Scientist: The starting design is an 86-residue minibinder against the bacterial RNase adapter RapZ.

The target sequence: MYFLIISGMSGAGKSRAVASMEDLGYYCVDNLPLALIPTFAEVCLNAAERYEKVALCTDVRAGGNFDQLFQSLDAIKTMGCEVEILFLDTDTATLINRFKETRRKHPLMDSGLGMMQAIQKERSLLEGIRGKADYVIDTTRLSAAGLRERIIGIFSASDRDKLFEVTVESFGFKYGIPPESDLVFDVRFLPNPYYEISLREHNGTEKAVRDYVFQDGAADELMGHLGALTDYLLPHYVSEGKLSVTVCIGCTGGKHRSVAIAEALGEHIRGKGYRVAMLHRDYNR

The starting binder: SDEDVREAEDFFLEATRPASRLYRDLRERNGDYASEDDTELYERVIYAALAKLEARRNGENSEEEYREYRRLFREMRRRFRAYRRR

In silico complex, binder last:
């Protein structure tokens, strides 16, 4: 049995996320009292054929009990449920505009707070949930349809870890940094095969070019650092609910050094069990 | 007794769904907002459905609990539908 907890900032689109989960066949309950979560899960387990996938939308008001929520979640894990948390986030400026456009109060303004203070208070109250979320979706620039597409992309697959893809992309700085890049590494300090006439017309996917790039040990040392960094970062990106990350490696022309290092990095990341797409943007230019 | 309890459990789940959907529809129209009064009414509906389940788990008649659930659910539906007219 699978339970998804949907949390997030007021105005971030929680109700729309619940509607999307309902379209995916989830049994959806909005704002169930926290004390009832274990009872509700017990009842669902007794009727498991009809209630295999459940989504619970939470609403944390002034005085919400983070400790009680996690005690309830631990209880249902002990019952044998798989539990994950989706957190919907939106930047403060966008939230203010959304509340102004709808002419509605933020839930925490009933205690006398102004709009900004209410949003900041809510962020503080939800920090613990956000920090433990298995998925975080930033809805700042998402339409209702865009949010639905993100939800379907994450939760319609039988194995959610297999949705995450790393693109390792080589490029030439003379053609510009790829606009899609999330991480950019400059490898122009490595041995340059261009000045070896026998290697000039080959590219960094070929053994002779790779051997030249790796000849002095600098590339091996670089790979030690890049491997350690990506080993650290990629689990965090998965935990944030990212579906993809683009790691870009650049040299001057994008044909030799960047290609060789990108291939080596792709091999490392794939060896850790990730899906890896290789893209050599400029190596045939 | 076991079959009676299972029947009451099915009721609890089937009662919760339409109440939750009305509450979600209200909040969606209002940017994830519902007043404290509207939230309390929703919670009372859920606790009334639970009270029926607890009565059956204890081997007791649950007709009064069912009537209270029906009364609260009708009130919630009436109130939340009235907001659409504003």
């Amino acid at each position: 049995m699978y339970f998804l907890i949907i949390s997030g900032m007021s105005g971030a689109g929680k109700s729309r996320a619940v509607a999307s989960m309902e379209d995916l066949g989830y049994y959806c309950v909005d704002n169930l009292p926290l004390a009832l979560i274990p009872t509700f899960a017990e009842v669902c387990l007794n009727a498991a054929e009809r209630y295999e996938k459940v989504a619970l939308c939470t609403d944390v008001r002034a005085g919400g009990n983070f400790d009680q929520l996690f005690q309830s979640l631990d209880a249902i894990k002990t019952m044998g449920c798989e539990v994950e948390i989706l957190f919907l986030d939106t930047d403060t400026a966008t939230l203010i505009n959304r509340f102004k456009e709808t002419r509605r109060k933020h839930p925490l303004m009933d205690s006398g707070l102004g709009m900004m203070q209410a949003i900041q208070k809510e962020r503080s109250l939800l920090e613990g949930i956000r920090g433990k979320a298995d998925y975080v979706i930033d809805t700042t620039r998402l339409s209702a349809a865009g949010l639905r597409e993100r939800i379907i992309g994450i939760f319609s697959a039988s194995d959610r870890d297999k949705l995450f893809e790393v693109t390792v992309e080589s490029f030439g700085f003379k053609y510009g940094i790829p606009p899609e890049s999330d991480l950019v590494f400059d490898v122009r300090f490595l041995p340059n095969p261009y000045y070896e006439i026998s290697l000039r017309e080959h590219n960094g996917t070929e053994k002779a070019v790779r051997d030249y790039v790796f000849q002095d040990g600098a590339a091996d040392e670089l790979m030690g650092h890049l491997g350690a960094l990506t080993d650290y970062l990629l689990p965090h990106y998965v935990s944030e609910g990212k579906l993809s990350v683009t790691v870009c490696i650049g040299c001057t022309g994008g044909k030799h050094r960047s290609v060789a290092i990108a291939e080596a990095l792709g091999e490392h990341i794939r060896g850790k069990g990730y899906r890896v797409a290789m893209l050599h943007r400029d190596y045939n230019r | 007794s076991d079959e009676d309890v299972r029947e009451a459990e099915d009721f609890f789940l089937e009662a919760t769904r339409p109440a939750s959907r009305l509450y979600r529809d209200l909040r969606e129209r209002n940017g994830d907002y519902a007043s404290e009064d509207d939230t309390e009414l929703y919670e009372r509906v859920i606790y009334a459905a639970l009270a029926k389940l607890e009565a059956r788990r204890n081997g007791e008649n649950s007709e009064e609990e069912y009537r209270e659930y029906r009364r609260l659910f009708r009130e919630m539906r009436r109130r939340f539908r009235a907001y659409r007219r504003r």

How does it sit?

Colleague: Its first helix runs along the target, from Phe40 and Val43 past the strand holding Tyr27 to Asp30. A loop follows near the target's Arg61 and Pro107, and the second helix covers target Pro33 and Leu36. These structures and the outcomes are all computational predictions, not laboratory measurements.

Scientist: That design is our first template, replaced whenever a step improves on it. What impact does R57H have on binding strength?

Colleague: Predicted binding strength decreases. The binder's Arg57, in the second helix, forms a salt bridge with target Glu42, while histidine finds no lasting partner. Being shorter and mostly uncharged, it probably cannot replace that attraction. Arginine stays.

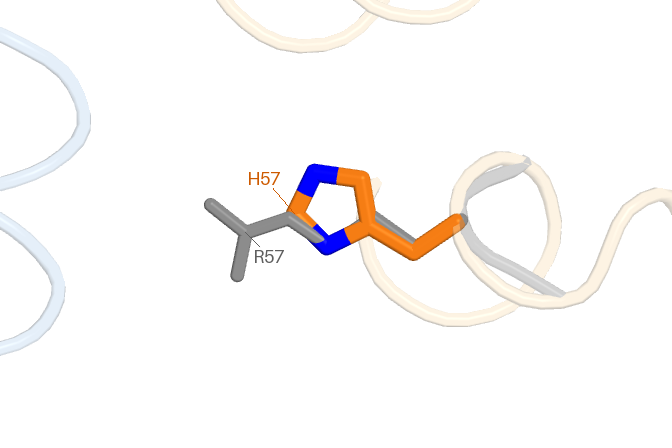
R57H, with the old side chain gray and the new one orange; target residues, blue in these close-ups, are too distant to appear here. In every panel, a dashed line is a polar contact in that particular model; a bond that most other predictions lack is treated as absent in the text.

Scientist: With R27N, does the binder become less sticky?

Colleague: No, it is predicted to be about equally sticky. Arg27, in the binder's first helix, pairs with target Asp30 but also lies near the positive Lys14. Asparagine only grazes the target's Arg61 and Arg104, and some neighboring contacts fade. Losing an attraction and a repulsion together may roughly cancel out. The template is unchanged.

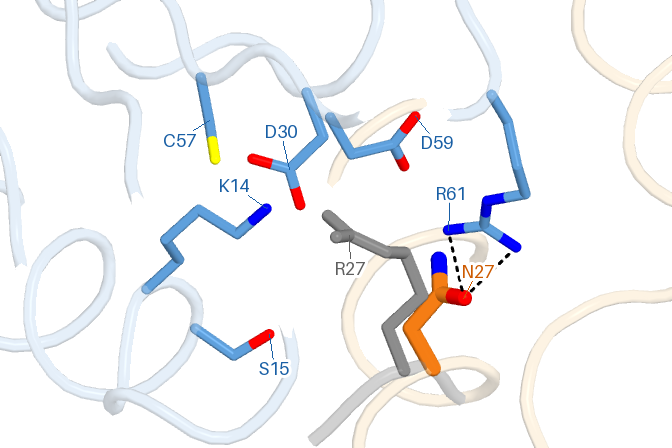
R27N, shown with target Lys14, Ser15, Asp30 and Arg61.

Scientist: Is Y42M tolerated without loss of affinity?

Colleague: Yes, with computed affinity about unchanged. The binder's Tyr42, in the second helix, rests against target Asp30 and Asn31 and hydrogen-bonds to the Asp30 backbone. Methionine hardly reaches either, but binder Ile46 settles against target Leu32 and Pro33, which may compensate. With no net gain, tyrosine remains.

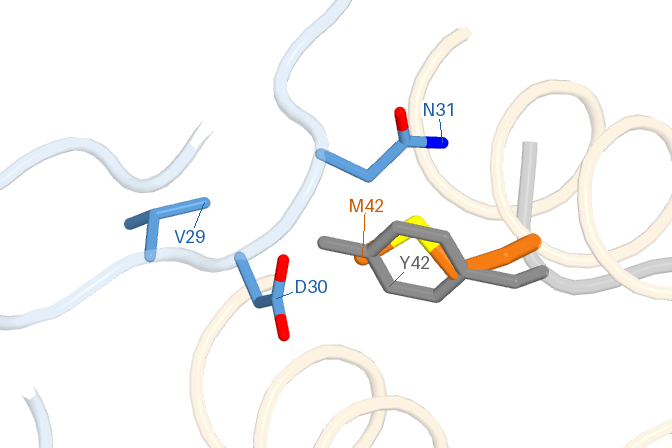
Y42M beside target Val29, Asp30 and Asn31.

Scientist: Is I46Y likely to gain or lose affinity?

Colleague: Likely neither; predicted affinity holds. One turn further along that helix, Ile46 only brushes the target's Leu32, Pro33 and Leu36. The larger tyrosine lies against Leu32 and Pro33, yet the added contact brings no clear benefit, so it is not adopted.

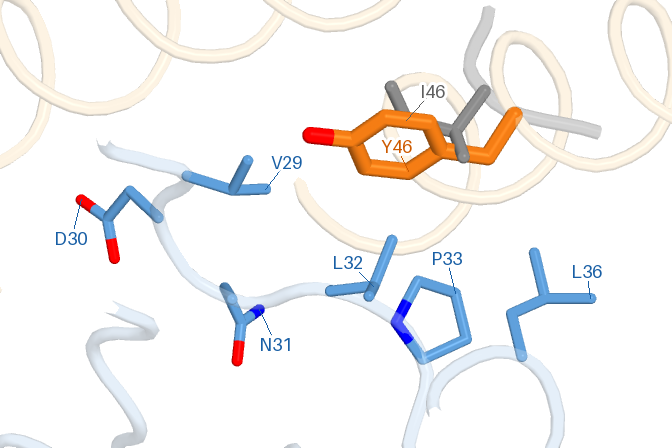
I46Y with target Leu32, Pro33 and Leu36.

Scientist: What's the likely effect of E14L?

Colleague: A predicted loss in binding. Glu14, in the binder's first helix, makes a salt bridge with target Arg50 and a hydrogen bond to Tyr51. Leucine can do neither and merely skims the target's Tyr27 and Tyr51. This spot seems to want a polar partner, and glutamate is kept.

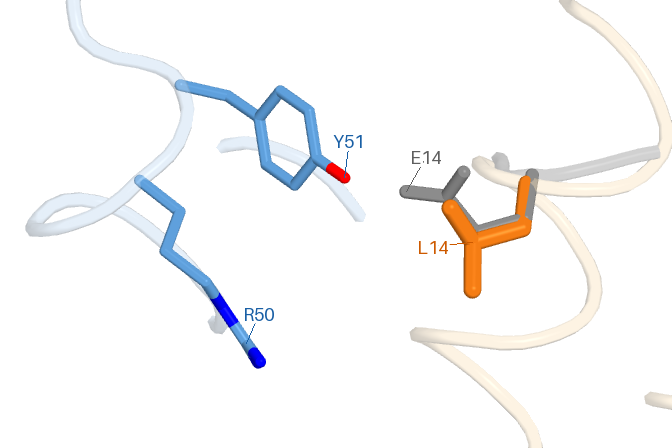
E14L next to target Arg50 and Tyr51.

Scientist: How does R29E affect binding strength?

Colleague: In the prediction it is essentially unaffected. Arg29, near the end of the binder's first helix, has a backbone hydrogen bond to target Arg104. Glutamate scarcely meets that residue, and a few contacts elsewhere slip. Reversing the charge may matter little because the original link uses the backbone. The template stands.

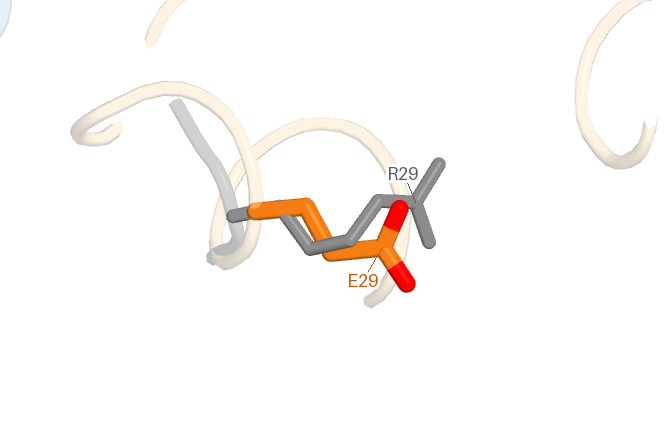
R29E, with no target residue near enough to draw.

Scientist: Does Y23S make the binder less sticky?

Colleague: Yes, the prediction is less sticky. Tyr23, in the binder's first helix, lies against target Asp30 and Asn31 and hydrogen-bonds to Asn31. Serine also has a hydroxyl, but is presumably too short to deliver it there, and only grazes Asp30. The neighboring Arg24 loses its packing against target Ser15 and Asp30 as well. Tyrosine stays.

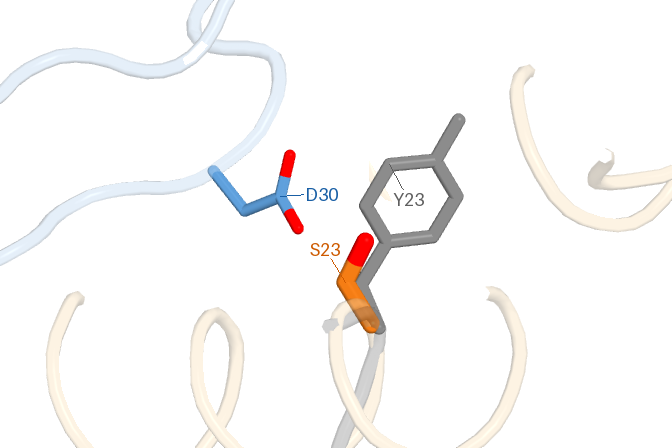
Y23S near target Asp30.

Scientist: Can the binder take T16I without losing affinity?

Colleague: Yes, and predicted affinity even improves. Thr16, in the binder's first helix, touches target Val29, whereas isoleucine packs against Phe40. It keeps threonine's branched shape but is larger and wholly nonpolar, which plausibly suits that aromatic ring better. The T16I variant becomes the template.

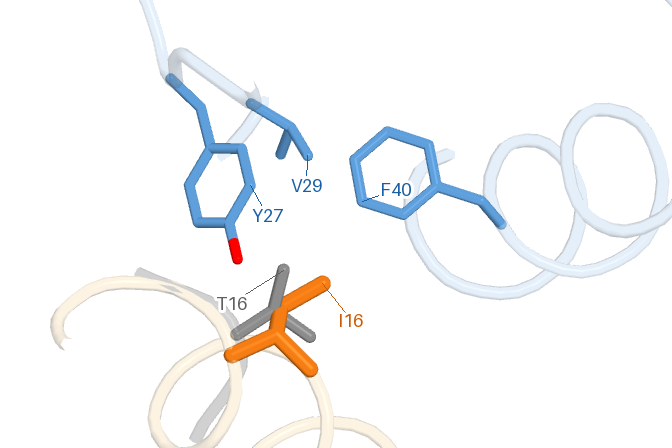
T16I among target Tyr27, Val29 and Phe40.

Scientist: Would E9H gain or lose affinity on that template?

Colleague: Probably neither, according to the prediction. Glu9, early in the binder's first helix, contacts target Val43 and Asn46 and hydrogen-bonds to the latter. Histidine drops the hydrogen bond but keeps the packing and extends it to Ala47. With small shifts elsewhere, this looks like an even trade, and it is not carried forward.

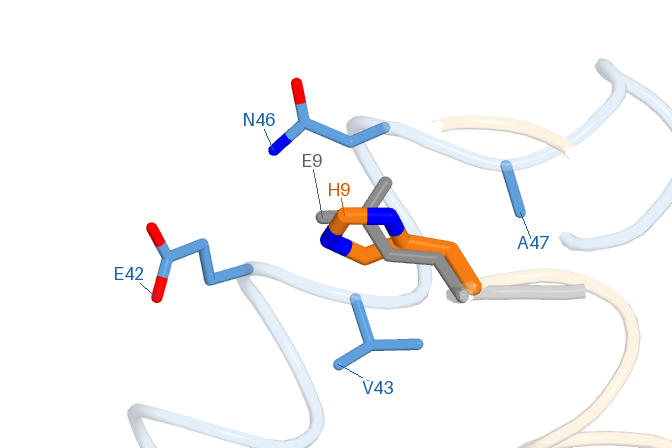
E9H alongside target Glu42, Val43, Asn46 and Ala47.

Scientist: What should we expect from Y33M?

Colleague: A computed gain in binding. In the template, the binder's loop residue Tyr33 sits against target Pro107 and Asp110, with a hydrogen bond to Asp110. Methionine leaves Asp110, keeps Pro107, and adds Asp59, Val60 and Arg61. Its flexible, nonpolar chain may fit this recess better than a rigid ring.

Nearby contacts rearrange too: binder Arg27 gains a hydrogen bond to target Ser15, while binder Glu28 loses a salt bridge to Arg16. The template now carries T16I+Y33M.

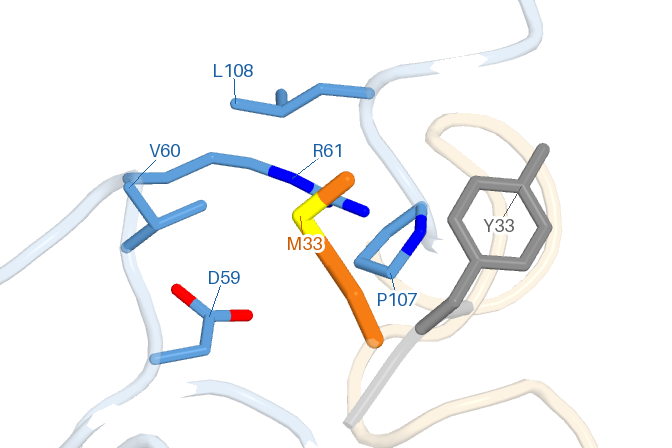
Y33M with target Asp59, Val60, Arg61, Pro107 and Leu108.

Scientist: What is the impact of E54Q on binding strength?

Colleague: Modelled binding strength is about the same. Neither glutamate nor glutamine at this position in the binder's second helix keeps up any contact with the target, so removing the charge probably has little to disturb. The substitution is left out.

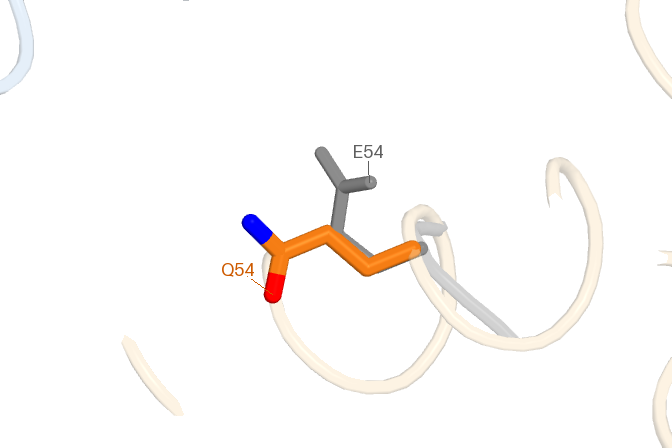
E54Q, with no target residue within drawing range.

Scientist: Is the F12I variant less sticky toward the target?

Colleague: Yes, it is expected to be less sticky. The binder's Phe12, in the first helix, leans on target Val43. Isoleucine makes only glancing contact with Val43 and Tyr27, and the adjacent binder Leu13 loses touch with target Cys44. Being hydrophobic is apparently not enough here; the ring's reach seems to matter. Phenylalanine is retained.

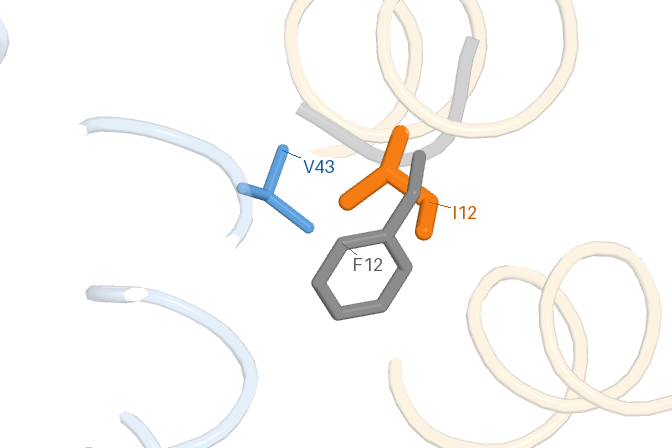
F12I beside target Val43.

Scientist: Is L50P tolerated without loss of affinity?

Colleague: No, predicted affinity falls sharply. The binder's Leu50 packs against target Leu36, and so does proline, while contacts elsewhere are both gained and lost. The contacts alone don't explain so large a drop. Proline lacks the backbone NH that a helix needs for hydrogen bonding, so it probably strains the second helix. Leucine stays.

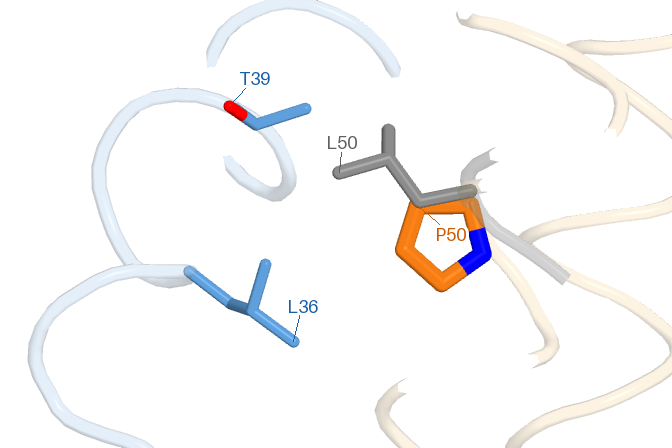
L50P with target Leu36 and Thr39.

Scientist: Is Y23F likely to gain or lose affinity?

Colleague: The prediction is that it loses affinity. In this template, binder Tyr23 still packs against target Asn31 and hydrogen-bonds to it. Phenylalanine contacts both Asp30 and Asn31 but has no hydroxyl for that bond, and binder Arg27 also loses its hydrogen bond to target Ser15. Together with Y23S, this suggests that the position needs both the ring's length and the hydroxyl at its tip. Tyrosine is kept.

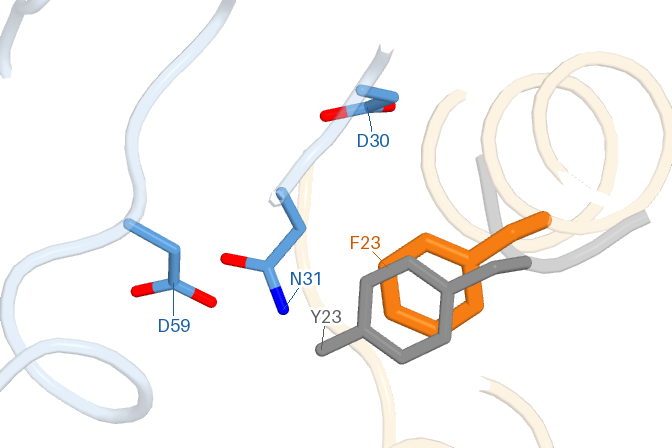
Y23F near target Asp30, Asn31 and Asp59.

Scientist: Which design comes out best overall?

Colleague: The one with T16I+Y33M. It is predicted to bind far better than the starting design, and its interface is modelled with confidence.

Its sequence: SDEDVREAEDFFLEAIRPASRLYRDLRERNGDMASEDDTELYERVIYAALAKLEARRNGENSEEEYREYRRLFREMRRRFRAYRRR

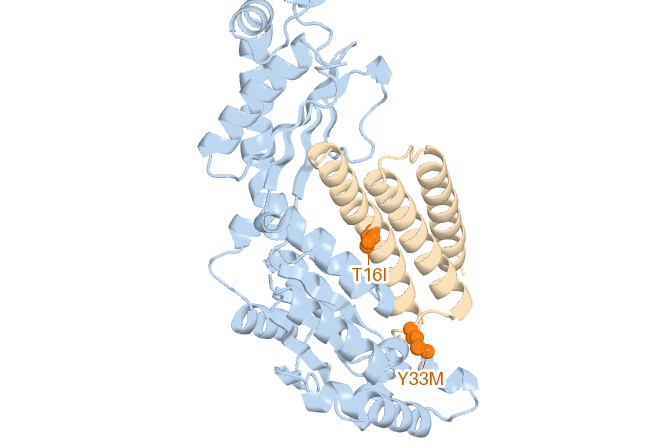
The final complex, with the target pale blue, the binder pale orange and the side chains that differ from the start as orange spheres.

Scientist: So what does this target want from a binder?

Colleague: The predictions favor well-fitted nonpolar side chains in two places. Along the binder's first helix, Phe12 and Ile16 meet target Val43 and Phe40, alongside Leu13, which contacts both but is untested. In the loop, a flexible Met33 fits against target Asp59, Val60, Arg61 and Pro107.

They also favor particular polar partners: an acidic Glu14 near target Arg50 and Tyr51, a long, positive Arg57 for target Glu42, and Tyr23 presenting its hydroxyl to target Asn31. Binder positions 9, 27, 29, 42, 46 and 54 look more forgiving, at least for the substitutions tried.

The predictions argue against stripping out those polar partners, shrinking the side chain at binder position 12, and above all putting proline into the second helix at position 50.